The patch covered by this nanobody lay on a peptidoglycan-binding protein from an unclassified Streptomyces. It combined a helix near the end of the target chain, which offered several small hydrophobic side chains, with a neighboring helix tip and the loops around it. Every structure and outcome below was computed, not measured in an assay.

The target sequence: MLSVGSRGPDVVDLQQRLQGIGLYTGAADGYFDVSLQTALRRYQTARNIPQEDGAYGPLTRVVLTAETG

The starting nanobody, numbered sequentially along the chain: QVQLVESGGGSVQAGGSLRLSCVASGDTLSIIVMGWFRQAPGKEREGVAALRVSTGRTYYADSVKGRFTVSLDNAKNTVYLQMNSLKPEDTALYYCAALLRGSGPYRILNYKLYWGQGTQVTVSA

Predicted starting complex, target first:
């Protein structure tokens, strides 16, 4: 599960996927900051996924990966 | 709106196999993703497998890769989950889900994820 403060290539992948659907406008720099958290919450609200609220877990990962793949 | 009806759950011993089915009805032309999710007792719901309808591409949780296969019969609006080499930790309520394309303003934000009612899978040691 990724959240604010997480770093690495999985964060880059998340950033790129949210950029691709227009919800994240920051850099895909591999650092999970508050702006990425805000974009992720907006996605989760739109998809009715309240369980992971601002964290990138196994539920959001499958939905976002399938949507953007 | 779409309705999703799961079937094929049941009890099986470890190492066994089951095949789940999910039939979609209603606004099926708007479906862009169909998938399977599960929730074990005392745990949060998690994604298991998904399929993108337009390309047929499939996506799997690491815990089920190589054991589970998701597939789609477009003519029947039915998604399947073939579960092989089942383990006790696969015991859960399995939900079918469909992501539907939205319309009107804020198109991406209008996409909706719809859920079935679930089918129980129980794997004994």
């Amino acid at each position: 599960m990724l959240s604010v403060g997480s770093r690495g290539p999985d964060v880059v992948d998340l950033q790129q996927r949210l950029q691709g659907i227009g919800l994240y406008t920051g850099a895909a720099d591999g650092y999970f900051d508050v702006s990425l958290q805000t974009a992720l919450r907006r996605y989760q609200t739109a998809r009715n996924i309240p369980q992971e609220d601002g964290a990138y877990g196994p539920l959001t990962r499958v939905v976002l990966t399938a949507e953007t793949g | 709106q779409v309705q999703l009806v799961e079937s094929g759950g049941g009890s099986v011993q470890a190492g066994g196999s089951l095949r789940l089915s999910c039939v979609a009805s209603g606004d099926t032309l708007s479906i862009i993703v169909m998938g399977w999710f599960r929730q074990a007792p005392g745990k949060e719901r998690e994604g298991v497998a998904a399929l993108r309808v337009s390309t047929g591409r499939t996506y799997y949780a690491d815990s089920v890769k190589g054991r589970f296969t998701v597939s789609l019969d477009n003519a029947k609006n039915t998604v399947y989950l073939q579960m092989n080499s089942l383990k006790p930790e696969d015991t859960a309520l399995y939900y079918c889900a469909a992501l539907l394309r939205g319309s009107g303003p804020y198109r991406i934000l209008n996409y909706k994820l719809y859920w079935g009612q679930g089918t129980q899978v129980t794997v004994s040691a």

In the starting model, the binder's framework residue Phe37 rested on the target's Leu59, Val62 and Val63. CDR1 and CDR2 covered the target from Thr65 to Gly69, while CDR3 reached its Ile21, Leu23, Arg47, Ile49 and Glu67. At each step, a script mutated the current lead, meaning the best binder so far, and the variant was compared with it.

Step 1 was Lys112→Arg in CDR3, and what it did, basically, was leave predicted binding as it was. Both side chains were positive and only grazed the target's Ala46, so little changed. The lead kept its lysine.

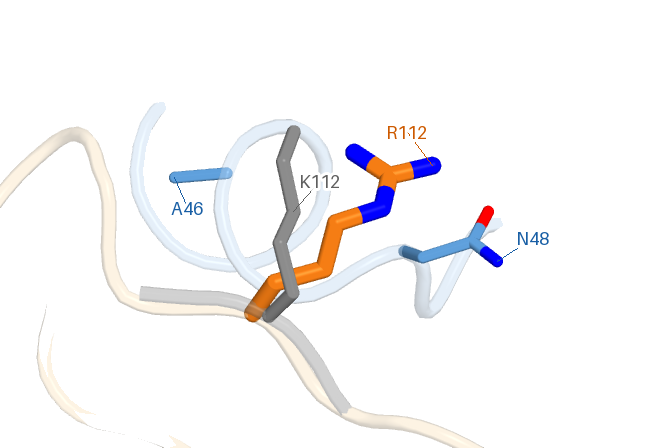
Lys112→Arg near Ala46 and Asn48, with the old side chain in gray, the new one in orange and target residues in blue. Dashes in these pictures mark polar contacts in a single prediction; the discussion ignores those that don't recur across predictions.

Step 2 tried Tyr59→Lys in CDR2, and this binder was expected to bind less avidly than the current lead. The tyrosine had lain across the target's Thr65, Ala66 and Gly69, whereas the variant could not be placed reliably. A flexible, charged chain was probably a poor cover for such small, uncharged residues.

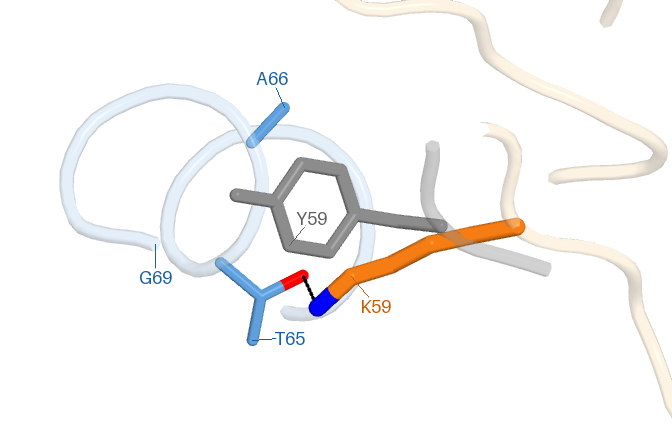
Tyr59→Lys beside the target's Thr65, Ala66 and Gly69.

Step 3 combined Val33→Ile, Arg52→Asp, Ile108→Leu and Tyr111→Thr, and predicted binding went down. In the lead, Val33 touched the target's Ala66, Arg52 hydrogen-bonded to the backbone of Ala66 and Glu67, Ile108 met Ile21 and Arg47, and Tyr111 leaned on Arg47. The variant's position was uncertain, and no single mutation could be blamed.

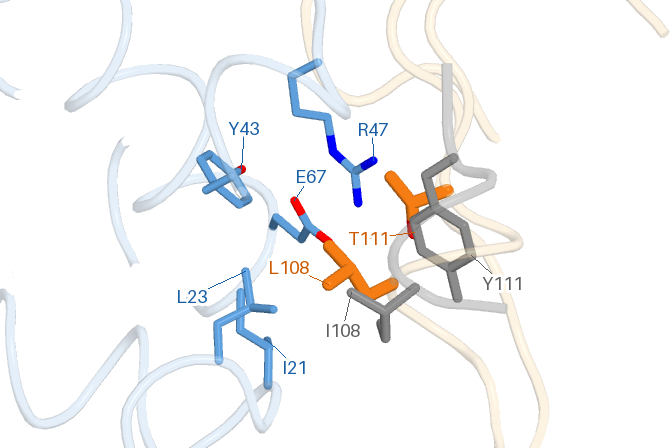
Ile108→Leu and Tyr111→Thr near the target's Ile21, Arg47 and Glu67.

In step 4, the binder carrying Tyr59→Phe bound favorably in the computation and became the current lead. The ring still covered the target's Thr65, Ala66 and Gly69, so the hydroxyl appeared dispensable. The unchanged contacts did not explain the gain.

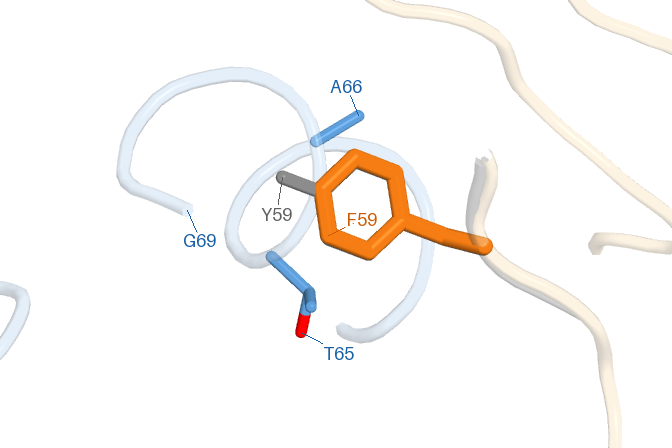
Tyr59→Phe against the target's Thr65, Ala66 and Gly69.

Step 5, Ala50→Leu in CDR2, destabilized the modelled complex. The alanine had just brushed the target's Val62 and Ala66, and with leucine no dependable arrangement emerged. There may have been too little room for a larger side chain.

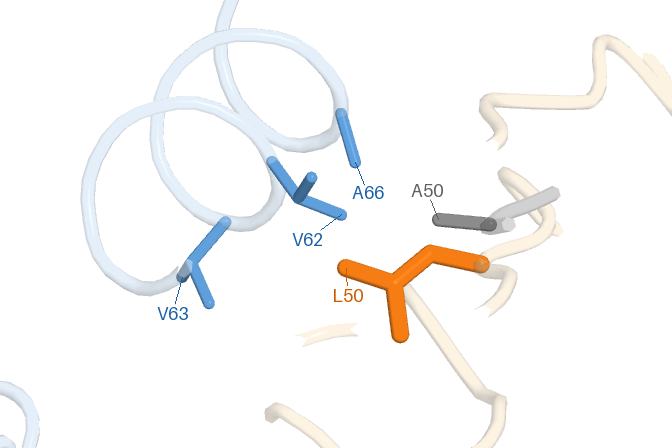
Ala50→Leu facing the target's Val62, Val63 and Ala66.

For step 6, Arg52→Ala, the calculation suggested poorer binding. Arginine had donated hydrogen bonds to the target backbone at Ala66 and Glu67, where the end of a helix leaves carbonyl oxygens available. A methyl group cannot do that, which plausibly explained both the loss and the variant's uncertain placement.

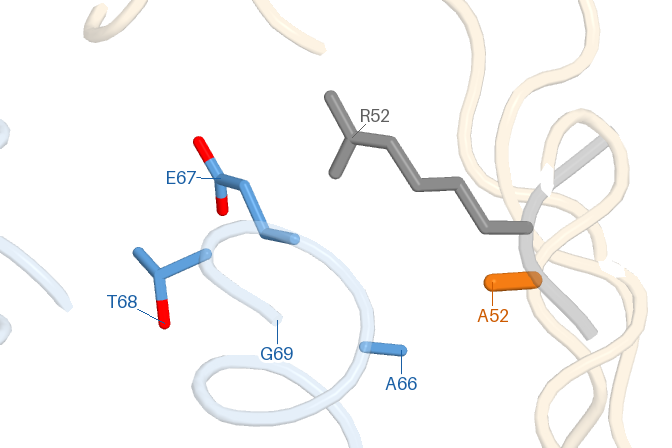
Arg52→Ala by the target's Ala66, Glu67, Thr68 and Gly69.

What step 7's Tyr111→Asp did was reduce predicted binding. The tyrosine had rested against the target's Arg47, and the variant found no clear binding position. Aspartate might seem a natural partner for arginine, but it was short and may have brought negative charge too near the target's Glu67.

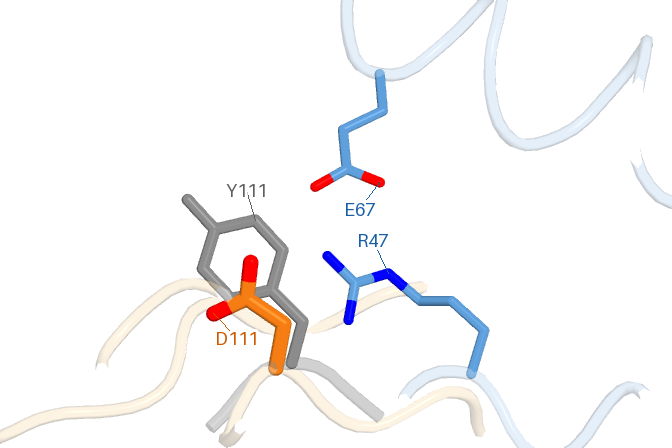
Tyr111→Asp with the target's Arg47 and Glu67.

Step 8 made Arg57→Tyr, Phe59→Ile, Tyr111→Leu and Leu113→Trp together, giving a binder expected to hold on less avidly than the current lead. Arg57 had by now only skimmed the target's Gly69, but Phe59 had covered the helix, Tyr111 had met Arg47 and Leu113 had pressed on Ile49. With no trustworthy model of the variant complex, their effects could not be separated.

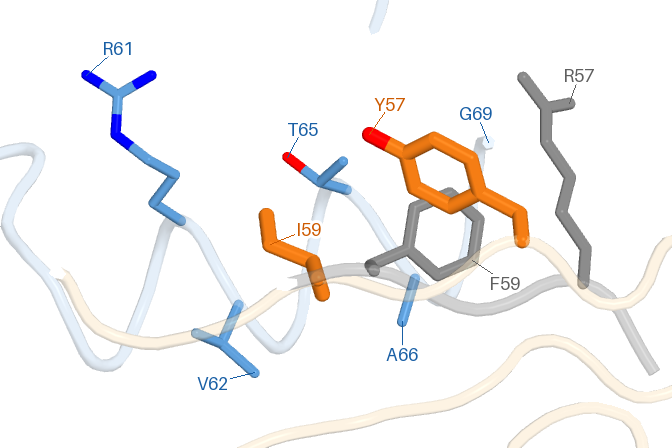
Phe59→Ile and Arg57→Tyr along the target's Val62, Thr65, Ala66 and Gly69.

With step 9's Val33→Gly, Arg52→Lys, Tyr111→Trp and Leu113→Ile, predicted binding fell sharply. The original residues had engaged the target's Ala66, Glu67, Arg47 and Ile49, and the variant had no well-defined placement. Even conservative-looking swaps could not be judged individually in such a bundle.

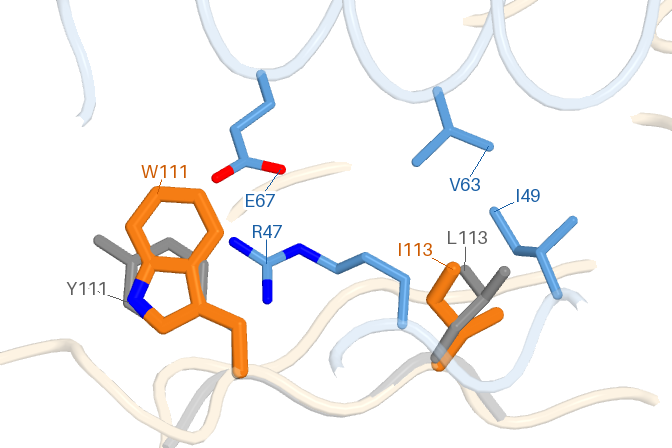
Tyr111→Trp and Leu113→Ile laid onto the earlier design's pose, near the target's Arg47, Ile49, Val63 and Glu67.

In step 10, the binder carrying Arg57→Gln in CDR2 compared unfavorably in the computation. Both residues made only glancing contact with the target's Gly69. Losing the positive charge may have mattered, but the contacts offered no explanation.

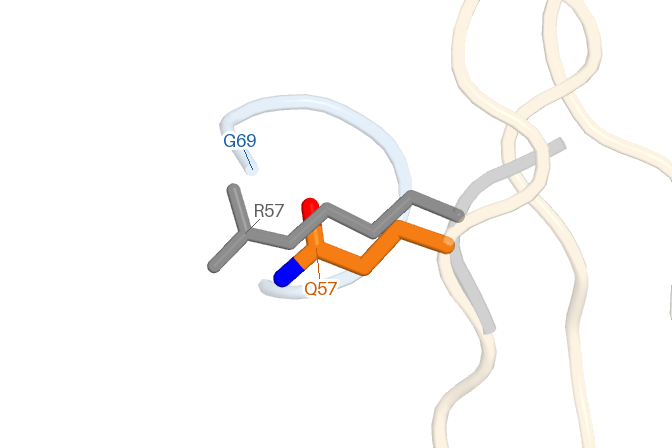
Arg57→Gln next to the target's Gly69.

Step 11, Leu113→Gln in CDR3, strongly destabilized the predicted complex. Leucine had packed against the target's Ile49, while the glutamine variant could not be positioned with confidence. A polar amide was probably ill suited to that greasy neighbor.

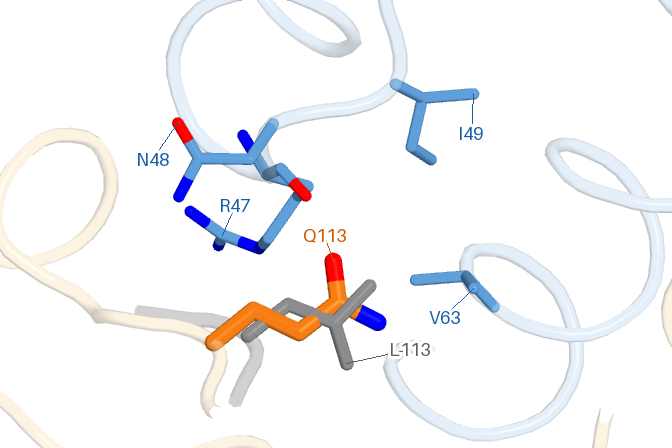
Leu113→Gln among the target's Arg47, Asn48, Ile49 and Val63.

For step 12, Ile108→Val in CDR3, modelling suggested better binding, and the variant became the current lead. In the previous lead, Ile108 had kept its backbone hydrogen bond to the target's Arg47 but no longer packed on Ile21. Valine made both contacts, perhaps by letting the loop settle a little differently.

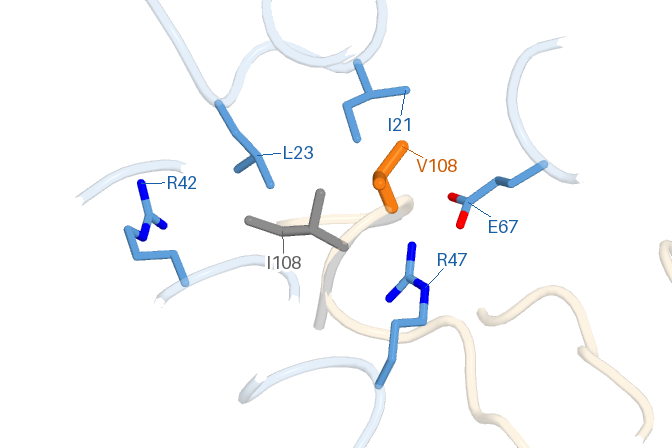
Ile108→Val near the target's Ile21, Leu23 and Arg47.

What Leu113→Trp did in step 13 was cut predicted binding severely. Leucine now only lightly touched the target's Arg47, Ile49 and Val63, yet replacing it left no convincing complex. The large indole probably did not fit between them.

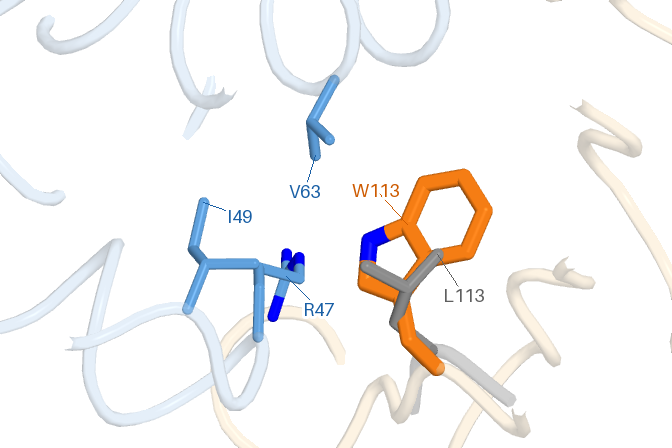
Leu113→Trp among the target's Arg47, Ile49 and Val63.

Step 14 introduced Tyr111→Arg, and this binder was expected to bind more avidly, making it the current lead. Like tyrosine, arginine packed on the target's Arg47 and hydrogen-bonded to it through the backbone, but it also formed a salt bridge with Glu67. That pairing apparently outweighed having two positive charges close together. The binder's framework residues Glu44 and Arg45 also picked up contacts with the target's Gln51.

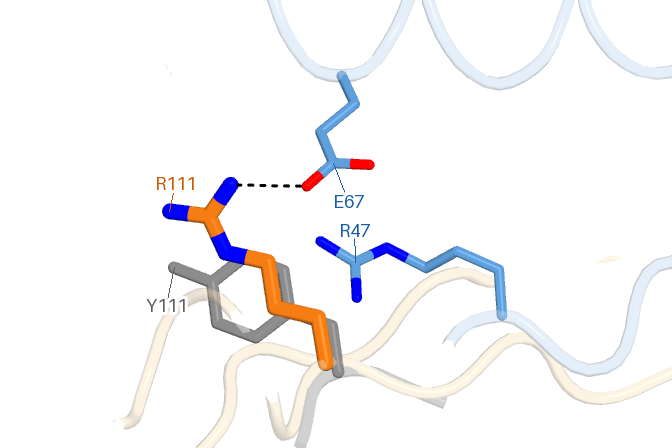
Tyr111→Arg with the target's Arg47 and Glu67.

With Arg111→Trp in step 15, predicted binding dropped steeply. Tryptophan kept the backbone bond to the target's Arg47 and lay against Glu67, but the salt bridge vanished, as did the bond from the binder's Arg45 to Gln51. Touching the glutamate seemed no substitute for pairing with its charge.

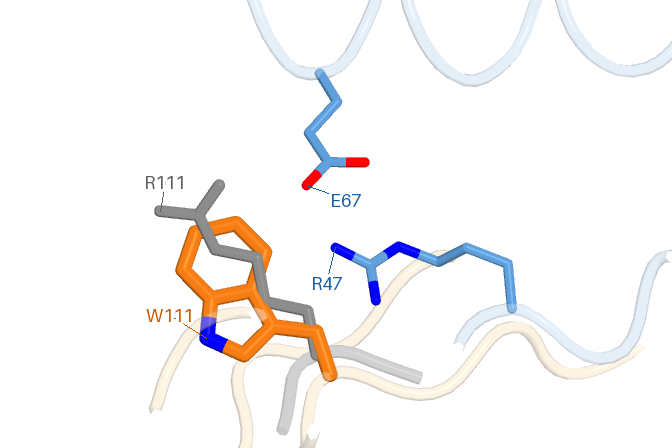
Arg111→Trp with the target's Arg47 and Glu67.

In step 16, the binder carrying Arg52→Lys, Phe59→Tyr, Val108→Ile and Lys112→Arg bound favorably in the computation, and all four were carried forward. Lys52 hydrogen-bonded to the target backbone at Glu67 and Gly69, where arginine had used Ala66 and Glu67. Arg112 packed on the target's Asn48, whereas lysine had lacked a steady partner, and the binder's Leu113 gained backbone hydrogen bonds to Arg47 and Asn48. Tyr59 and Ile108 kept their predecessors' contacts. The credit belonged to the set, which reversed two earlier gains and included a previously neutral mutation.

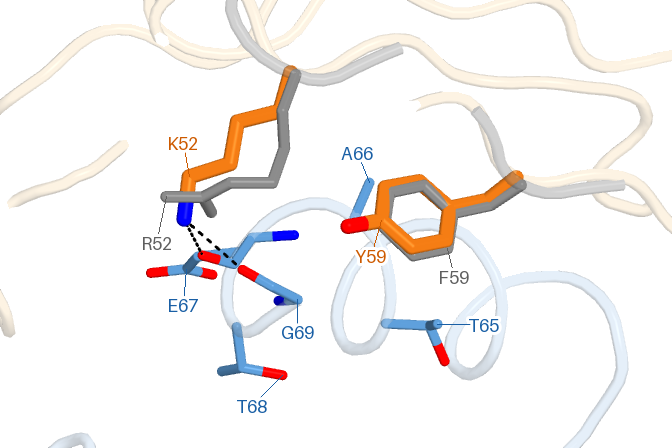
Arg52→Lys and Phe59→Tyr along the target's Thr65, Ala66, Glu67 and Gly69.

Step 17 combined Tyr59→Val, Leu109→Tyr, Arg111→Ser and Leu113→Ser, which greatly destabilized the modelled complex. The binder shifted, moving its residue 59 from the helix end onto the target's Pro58, Leu59 and Val62. The salt bridge disappeared, Tyr109 only grazed the Leu23 that leucine had packed on, and Ser113 lacked the former backbone bonds. The binder's Phe37 also lost its hold on Leu59 and Val62. The damage could not be assigned to any one mutation.

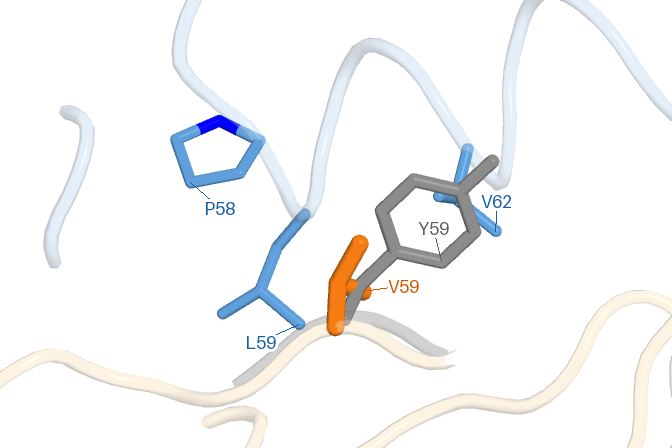
Tyr59→Val with the old binder laid onto the new pose, beside the target's Pro58, Leu59 and Val62.

For step 18, Leu113→Val, the calculation suggested much poorer binding. Valine packed on the target's Arg47 but gave up the backbone bonds to Arg47 and Asn48, and framework contacts with Asn48 and Gln51 went too. Taken with glutamine and tryptophan, this implied that leucine's shape, as well as its hydrophobicity, helped seat this stretch of the binder.

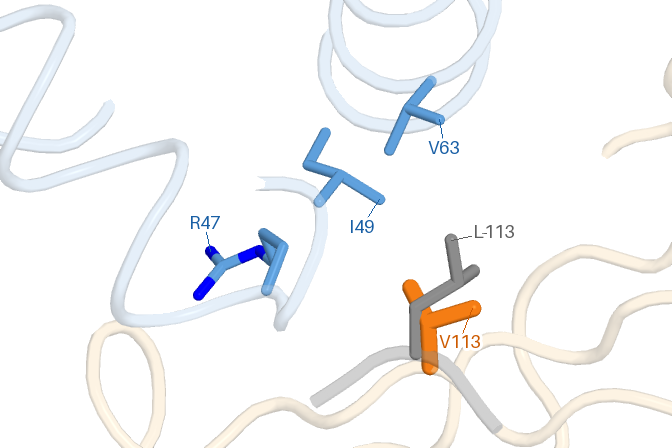
Leu113→Val among the target's Arg47, Ile49 and Val63.

What Tyr59→Ser did in step 19 was weaken predicted binding. Serine still touched the target's Thr65 and Ala66 but no longer reached Gly69. The binder's Arg57 took over that contact, while its Glu44 and Arg45 lost theirs with the target's Gln51 and Leu59. A broad ring seemed to cover the helix better than a small polar group.

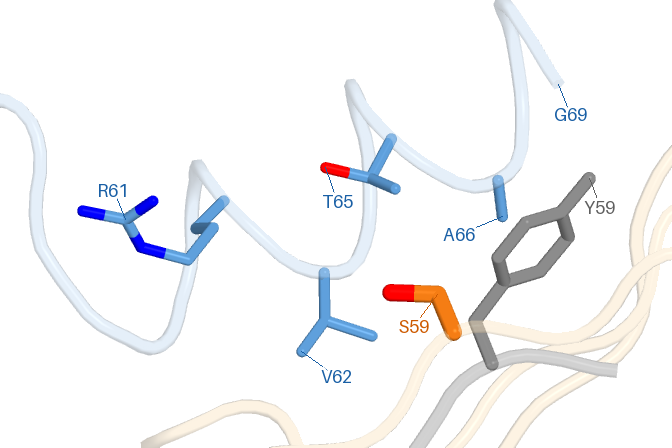
Tyr59→Ser beside the target's Thr65, Ala66 and Gly69.

The best design overall was the one from step 16. It had a confidently modelled interface and was predicted to bind far better than the start, from which it differed only by Arg52→Lys, Tyr111→Arg and Lys112→Arg.

Its sequence: QVQLVESGGGSVQAGGSLRLSCVASGDTLSIIVMGWFRQAPGKEREGVAALKVSTGRTYYADSVKGRFTVSLDNAKNTVYLQMNSLKPEDTALYYCAALLRGSGPYRILNRRLYWGQGTQVTVSA

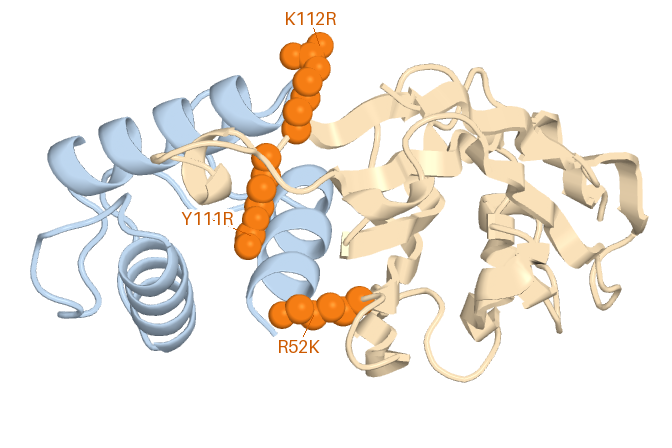
The final complex, with the target in pale blue, the binder in pale orange and the side chains that differ from the start as orange spheres.

For this target, the predictions favored a binder that covered the helix with hydrophobic groups and met its end with positive charge. That meant an aromatic ring at binder position 59 over the target's Thr65, Ala66 and Gly69, a long positive hydrogen-bond donor at 52, and arginine at 111 to pair with Glu67. Along the neighboring surface, they favored isoleucine or valine at 108 against the target's Ile21, and leucine at 113, whose backbone bonded to Arg47 and Asn48. Arginine at 112 added a contact with Asn48, though it helped only as part of a set. Phe37 and Trp115 supplied framework packing around the target's Leu59 but were never varied.

The predictions argued against enlarging the binder's Ala50 to leucine, stripping residue 52 to alanine, trading Arg57 for glutamine, or putting lysine or serine at 59. They also disfavored aspartate or tryptophan at 111. Leu113 looked least forgiving, since polar, bulkier and smaller replacements each brought a large predicted loss.